Client: How does a binder grip a site where aromatic rings sit among acidic side chains and polar loops? It has to cover greasy surface while satisfying groups that would otherwise bond to water. My target is a flavodoxin-like domain-containing protein.

Target sequence: MAKKTLILYYSWSGNTKKIAEKIKYEIPDSDLQEVTVADGTFDSDQYKTNDIALDQIQGTKEFPEAQMPTIDFNDYDLVLVGSPVWSGYPATPIKSLLEKMKDYKGEVASFFTSAGTNHKAYISHFKEWAAGLNVIGVARDDSEVQTWIK

Starting minibinder, 85 residues: QSAEDIEYFLRIVERAYNFDPEFRRELVEFLQGLFKEYLGIDFEFGEDEEDVEKLFSLAREVLEKNPEARREFLSRFGIDDFYNQ

Predicted complex (target, then binder):
Amino acid sequence: MAKKTLILYYSWSGNTKKIAEKIKYEIPDSDLQEVTVADGTFDSDQYKTNDIALDQIQGTKEFPEAQMPTIDFNDYDLVLVGSPVWSGYPATPIKSLLEKMKDYKGEVASFFTSAGTNHKAYISHFKEWAAGLNVIGVARDDSEVQTWIK
Amino acid sequence: QSAEDIEYFLRIVERAYNFDPEFRRELVEFLQGLFKEYLGIDFEFGEDEEDVEKLFSLAREVLEKNPEARREFLSRFGIDDFYNQ
């Protein structure tokens, strides 16, 4: 039985968007939805954006609201959550996205975009932010998508 | 890519190092590999202040002198939205 799949992602520079679109091509029956943030939340400079994100994680700034349409998540068997890796964390809009999913009962997996192959910190932090959800896997790019959808 | 960019970036990395044990572990392991590759040093890390100061001093040296190491480091421990193919 094929899983009805939703692909949600946040992308700062377009790299995660590219991978999300590749996954959509691999799962043509899936739905694809970008998550955005208010203009001015982050900077065009990577170092300033990194500082803003760390301020949010440390609690000196609020996490940004995840801008997206209202979704009935329980229409889906599997939700894939895509993010870049920001200093060992998911991008901070992902925390807000996961809070919108708090009542979702199906499966969750995360795909992260990174030049590195092993991000134990990302995996740990994603699972912490997704506490209460049924996380079945976390992997780089599209490397485990075929496993997750079976 | 400039010396000022490297100093700014290392300060950001040091922030994450100071509050995130998982980031700390990954960072130390990665830097030990860079030091061996670019400096020929088997750096042992005992987590005291002298070792932390030495860790970042050696990282600065490698990154200032080696553009390829700089690119690898930034792509892994900064905002890694660039390399994904």

Consultant: We can follow that problem step by step, comparing each variant with the parent, the best design so far. All structures and binding outcomes here are predictions, with no measurements behind them.

Client: What does D81→W in the binder do to binding?

Consultant: It weakens predicted binding. In the parent, this loop aspartate hydrogen-bonds to the backbone of target W12 and S13 and rests against P84. The variant cannot be placed reliably, but a bulky indole is plausibly a poor substitute for a small hydrogen-bond acceptor.

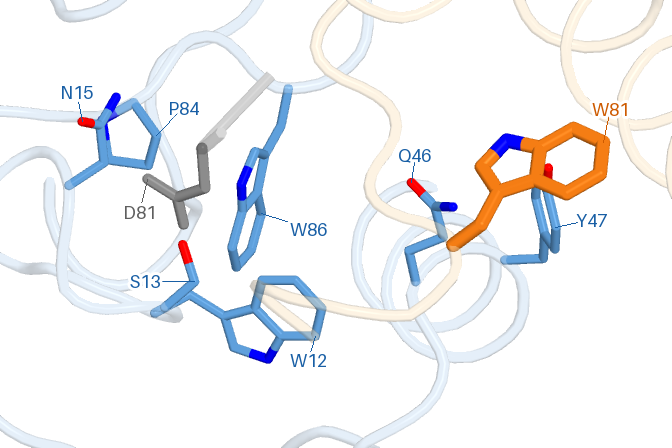
D81→W laid onto the parent's pose near target W12, S13 and P84, with the old side chain gray, the new one orange and target residues blue. Throughout, dashed lines are the polar contacts of just the one model drawn; a bond that most other predictions lack is treated as absent in the text.

Client: What happens when the binder carries R15→M?

Consultant: Binding is predicted to deteriorate. This arginine in helix 1 forms salt bridges with target D51 and D55, lies against L54 and hydrogen-bonds to Q58. Methionine yields no dependable pose, presumably because it offers length without the charge or hydrogen-bond donors.

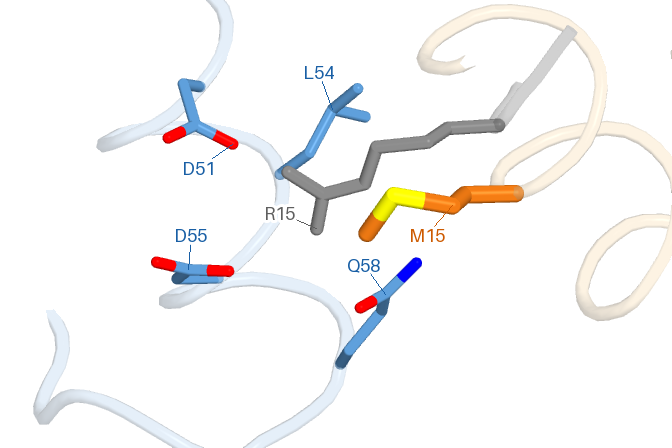
R15→M beside target D51, L54, D55 and Q58.

Client: Is the I12→R variant predicted to bind more weakly than the parent, or more strongly?

Consultant: More weakly, the predictions say. The isoleucine, also in helix 1, sits against target Y47 and N50. The variant's placement is uncertain, though a long, charged side chain may be hard to accommodate in that packing.

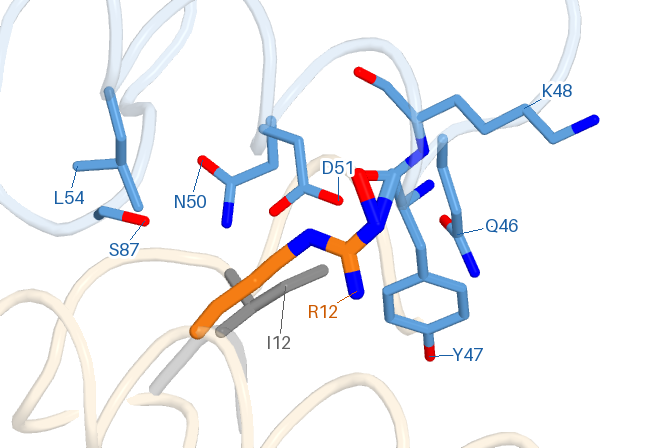
I12→R near target Y47, N50 and D51.

Client: What does A16→S do?

Consultant: It strengthens predicted binding and is carried forward. Either residue in this helix 1 position only grazes target L54 and S87, and binder F19 loses contact with target L54 and Y89. The contacts don't explain the gain.

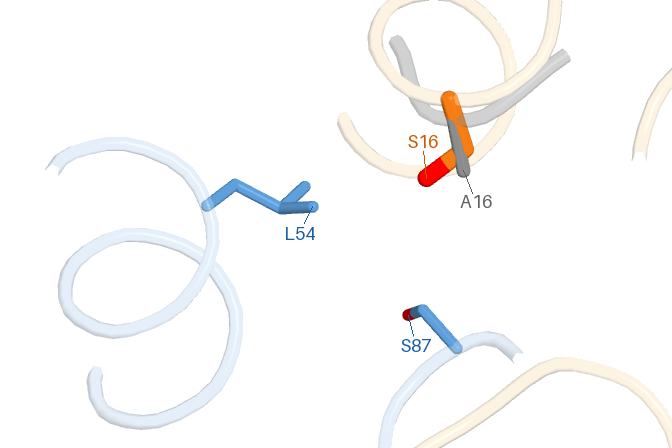
A16→S beside target L54 and S87.

Client: What happens to binding with I79→G?

Consultant: It is expected to deteriorate. The loop isoleucine nestles against target W12, Q46, N50 and W86, while the glycine variant has no reliable pose. Removing that hydrophobic side chain and loosening the loop seems costly in this parent.

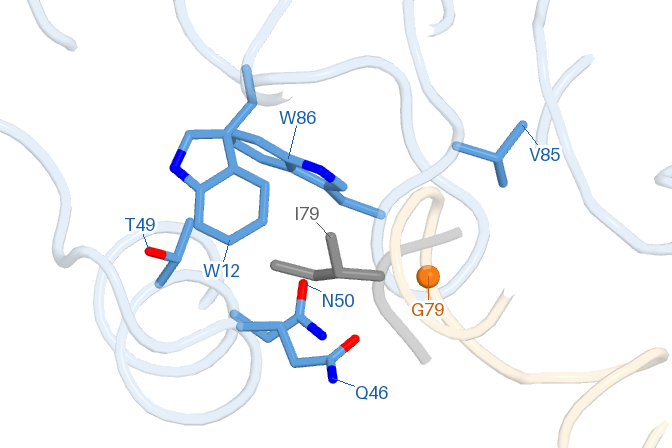
I79→G among target W12, Q46, N50 and W86.

Client: Would a variant with both D20→E and D80→P be expected to bind more weakly or more strongly?

Consultant: Far more weakly, as modelled. Both are loop positions. Binder D20 hydrogen-bonds to target H125, and binder D80 bonds to target S114 and the backbones of V85 and A115. No trustworthy pose emerges. Glutamate adds length and proline removes both a carboxylate and a backbone NH, so either could be responsible.

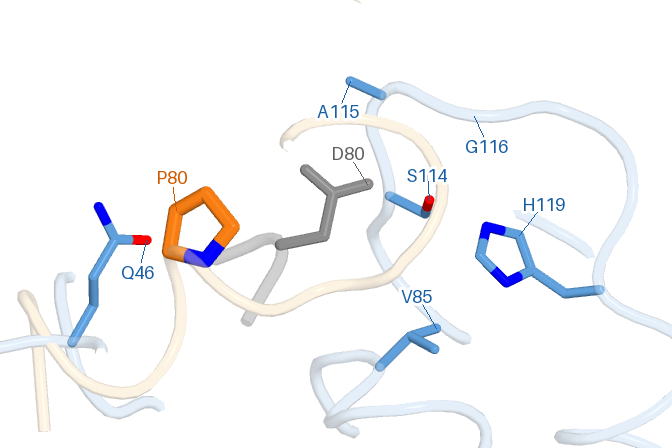
D80→P laid onto the parent's pose near target V85, S114 and A115.

Client: What does Y8→K do to binding?

Consultant: It strengthens modelled binding, giving a new parent. Lysine keeps this helix 1 position against target Y47, although the tyrosine's hydrogen bond to target D51 goes. Binder L74 and I79 also lose touch with target Y47 and Q46, respectively. Positive charge may suit the acidic neighbourhood, but no new salt bridge appears.

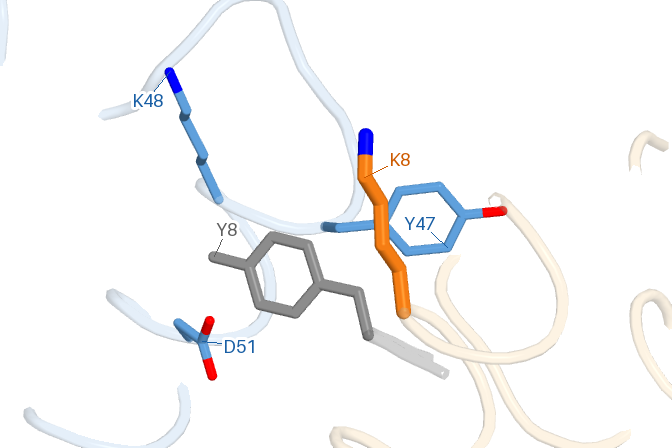
Y8→K near target Y47, K48 and D51.

Client: What happens when the binder carries E26→S?

Consultant: Predicted binding declines. The glutamate in helix 2 only brushes target K120 and A121, and serine makes no lasting contact. Lost attraction to that lysine is a possible cause, on thin evidence.

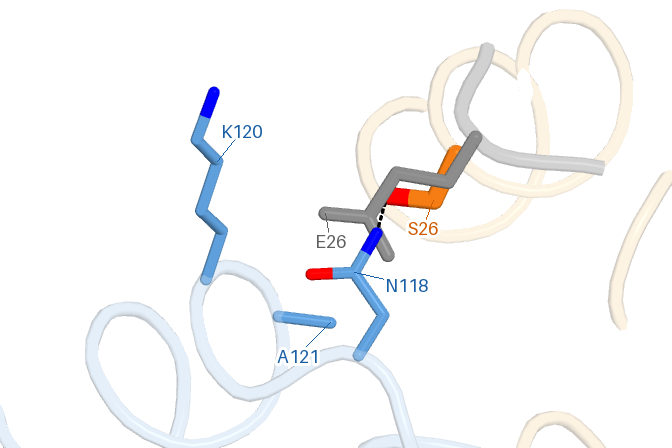
E26→S near target N118, K120 and A121.

Client: Would R15→M on the present parent make computed binding weaker or stronger?

Consultant: It is predicted to be much weaker. Arginine still pairs with target D51 and D55 and now also bonds to the D51 backbone. Methionine cannot replace those interactions, and again its pose is unresolved.

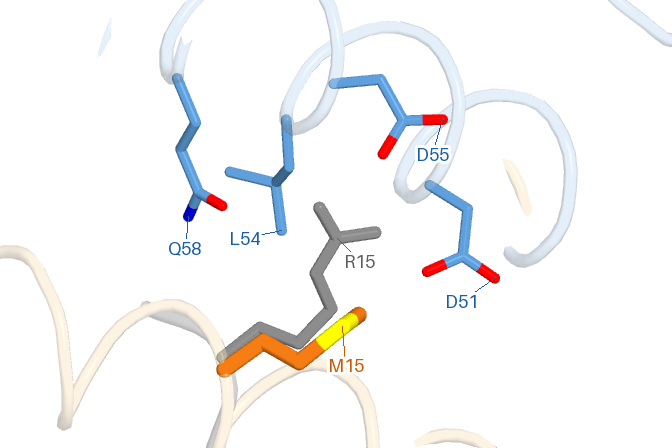
R15→M laid onto the parent's pose beside target D51, L54, D55 and Q58.

Client: What do D20→Y and D80→K do together?

Consultant: They sharply weaken predicted binding. The parent's aspartates hydrogen-bond to target H125 and the A115 backbone, respectively, and the variant has no credible placement. One substitution adds a bulky ring and the other reverses a charge, but their effects cannot be separated.

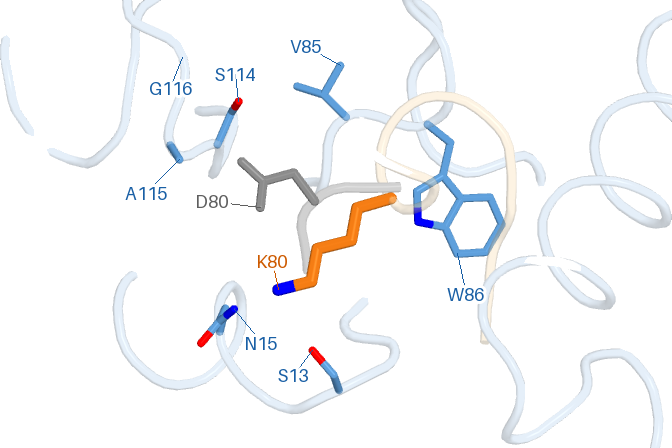
D80→K laid onto the parent's pose near target S114, A115 and G116.

Client: What happens with R15→S?

Consultant: Modelled binding deteriorates greatly, and no dependable pose remains. Serine is polar, but short and uncharged, so it is unlikely to span target D51, D55 and Q58 as arginine does. Neither polarity alone nor methionine's greasy length appears sufficient.

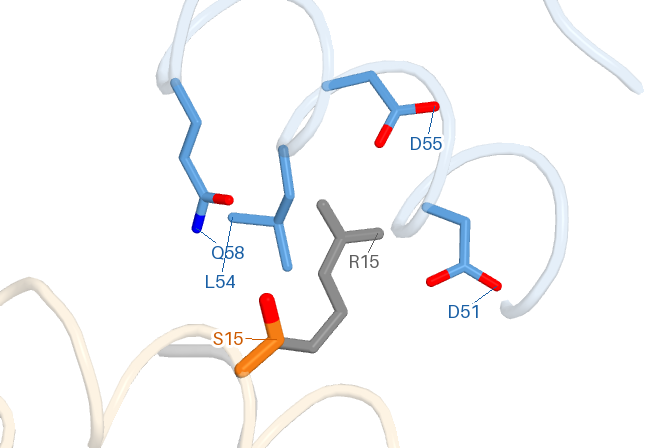
R15→S laid onto the parent's pose beside target D51, D55 and Q58.

Client: Is the F9→L variant expected to be weaker than the parent, or stronger?

Consultant: Stronger, according to the predictions, and it becomes the parent. Both side chains lean on target Y47 from helix 1, while binder Y83 gains contact with target N15. An aromatic ring seems unnecessary here, and the smaller leucine may fit more easily.

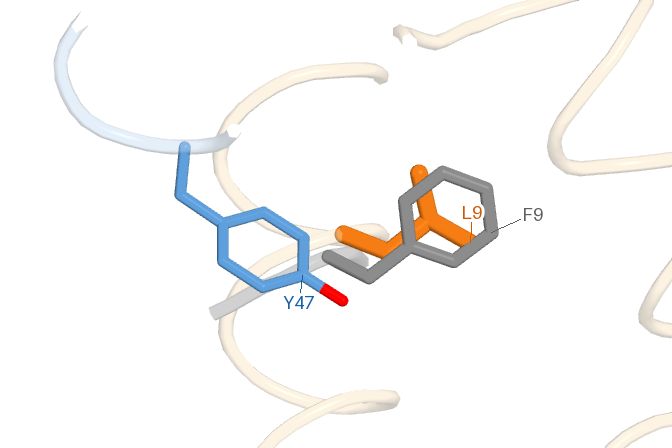
F9→L beside target Y47.

Client: What does F19→P do to binding?

Consultant: It is predicted to weaken it severely. Phenylalanine rests on target Q58, which proline hardly reaches. Binder F23 picks up target L54 and Y89, but binder D5 loses target Y47. Proline may distort the end of helix 1 as well as removing a broad packing surface.

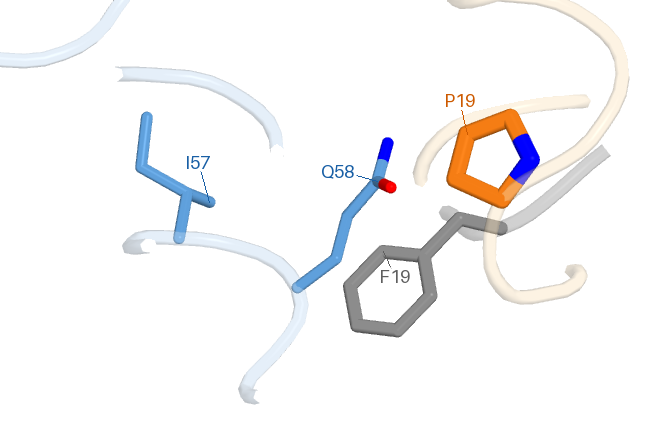
F19→P near target I57 and Q58.

Client: What happens when the binder carries R11→N?

Consultant: Binding is expected to worsen. This helix 1 arginine makes a salt bridge with target D51, whereas the shorter, neutral asparagine finds no steady partner. That suggests the acidic patch rewards a second positive charge.

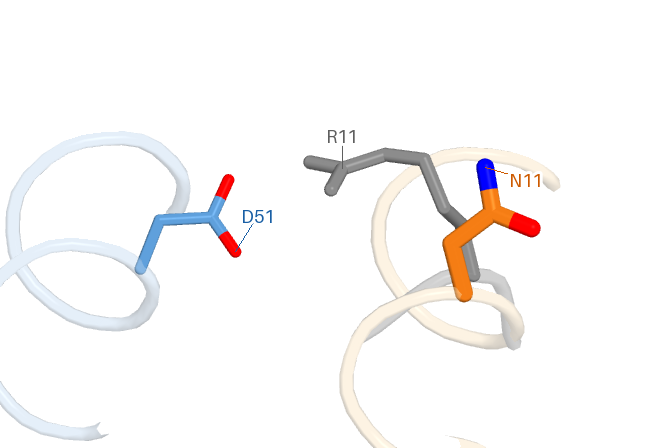
R11→N beside target D51.

Client: Is the D81→S variant predicted to bind more weakly or more strongly?

Consultant: Far more weakly, as computed. The aspartate fits against target W12, S13 and P84, with its backbone bonding to S13 and N15. Serine merely skims target N50, V85, W86 and S87. Binder R15 and G78 also lose hydrogen bonds to the target backbone, and binder F82 leaves target S13. With both a larger and a smaller replacement faring worse, aspartate may help position this loop.

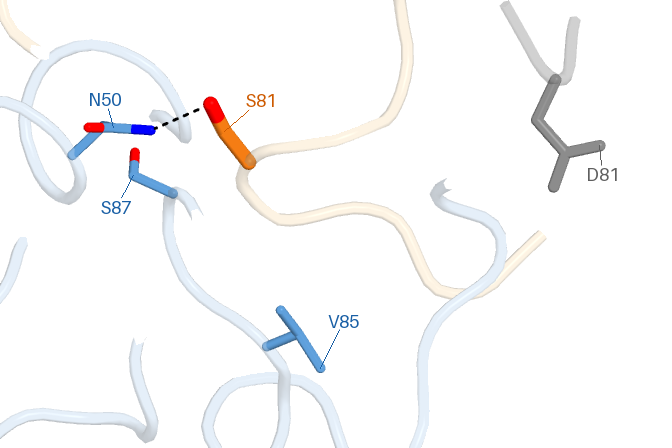
D81→S, with the parent laid onto the new pose, near target N50, V85 and S87.

Client: What does R76→E do?

Consultant: It strengthens computed binding and is kept. The arginine in helix 4 scarcely meets target G88 and N118. Glutamate lies against target G116 and hydrogen-bonds to T117 and the backbone of T117 and N118, plausibly because a carboxylate suits hydroxyl and amide donors. Binder D20 and E22 gain packing with target H125, and binder E26 with target N118, although binder G78 and D81 give up some contacts.

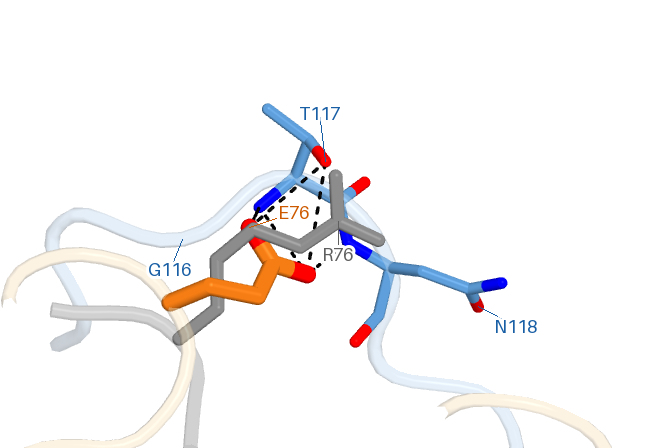
R76→E, with the parent laid onto the new pose, beside target G116, T117 and N118.

Client: What happens when the binder carries both I12→L and I79→G?

Consultant: Binding is predicted to improve, and both pass into the parent. Leucine retains target Y47 and N50 but drops D51. Glycine gives up packing with target Q46, T49, N50 and W86, only brushing Q46 and V85. Elsewhere, binder F19 regains target L54 and Y89 and binder D5 hydrogen-bonds to target Y47, while binder L9, E26 and D80 each lose a contact. I79→G alone is unfavourable in an earlier parent, so its effect may depend on context, and neither substitution can take sole credit.

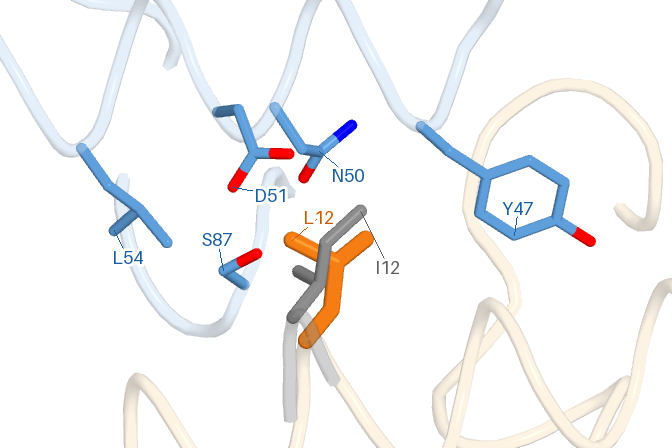
I12→L near target Y47, N50 and D51.

Client: Would D20→E alone make modelled binding weaker or stronger?

Consultant: It is expected to be much weaker. The aspartate touches target Y89 and hydrogen-bonds to H125, while the glutamate variant cannot be placed with confidence. The charge is unchanged, so the extra methylene probably spoils the geometry.

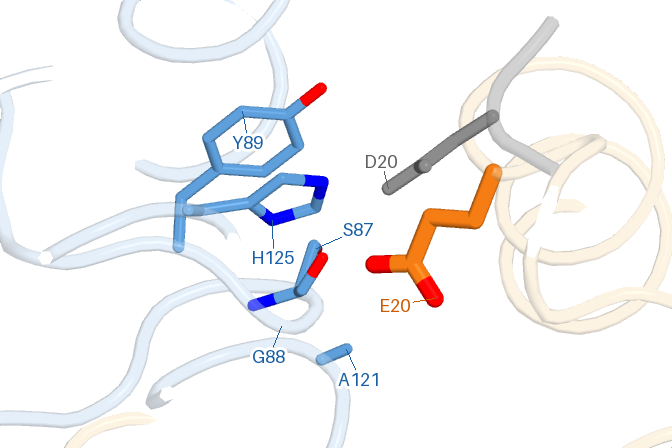
D20→E near target Y89, A121 and H125.

Client: What do K8→Y and R15→M do together?

Consultant: They greatly weaken expected binding, leaving no reliable pose. In the parent, the lysine rests on target Y47 and the arginine bridges target D51 and D55. Each incoming residue is the less favoured one in earlier single comparisons, so both may contribute.

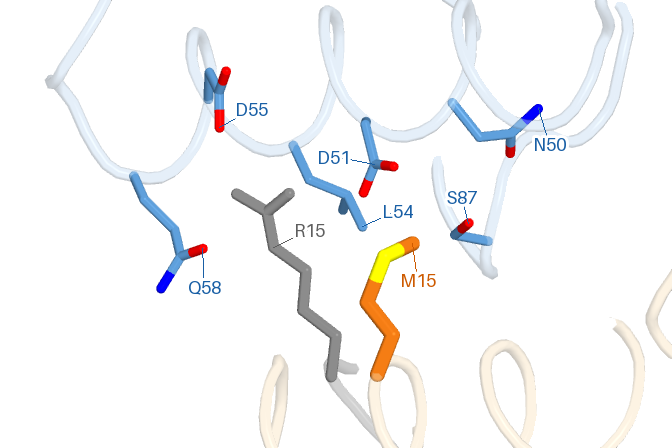
R15→M laid onto the parent's pose near target D51, L54, D55 and Q58.

Client: Which design comes out best overall?

Consultant: The one carrying Y8→K, F9→L, I12→L, A16→S, R76→E and I79→G. It is predicted to bind far better than the starting design, with a confidently modelled interface.

Its sequence: QSAEDIEKLLRLVERSYNFDPEFRRELVEFLQGLFKEYLGIDFEFGEDEEDVEKLFSLAREVLEKNPEARREFLSEFGGDDFYNQ

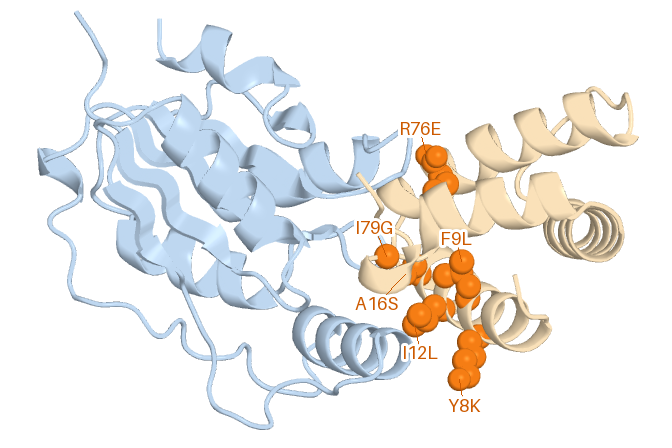
The whole final complex, with the target pale blue, the binder pale orange and side chains that differ from the start as orange spheres.

Client: So what does this target want from a binder?

Consultant: The predictions favour arginines at binder positions 11 and 15, facing the acidic patch of target D51 and D55. Around target Y47, they favour lysine at binder position 8 and aliphatic side chains at 9 and 12. Further along, they prefer serine to alanine at 16, and keep phenylalanine at 19 to cover target L54, I57, Q58 and Y89.

The target's polar groups are best met by well-placed carboxylates: binder D20 at target H125, binder E26 at the backbone of target K120 and A121, and binder E76 at target T117 and N118. Binder D80 and D81 stay as well, although their partners shift between poses and D80 is never changed alone.

The predictions argue against neutral replacements for those arginines, arginine at 12, proline at 19, serine at 26, and tryptophan or serine at 81. Glycine at 79 is supported only alongside leucine at 12. At position 20, even glutamate is disfavoured, so side-chain length needs matching as well as charge.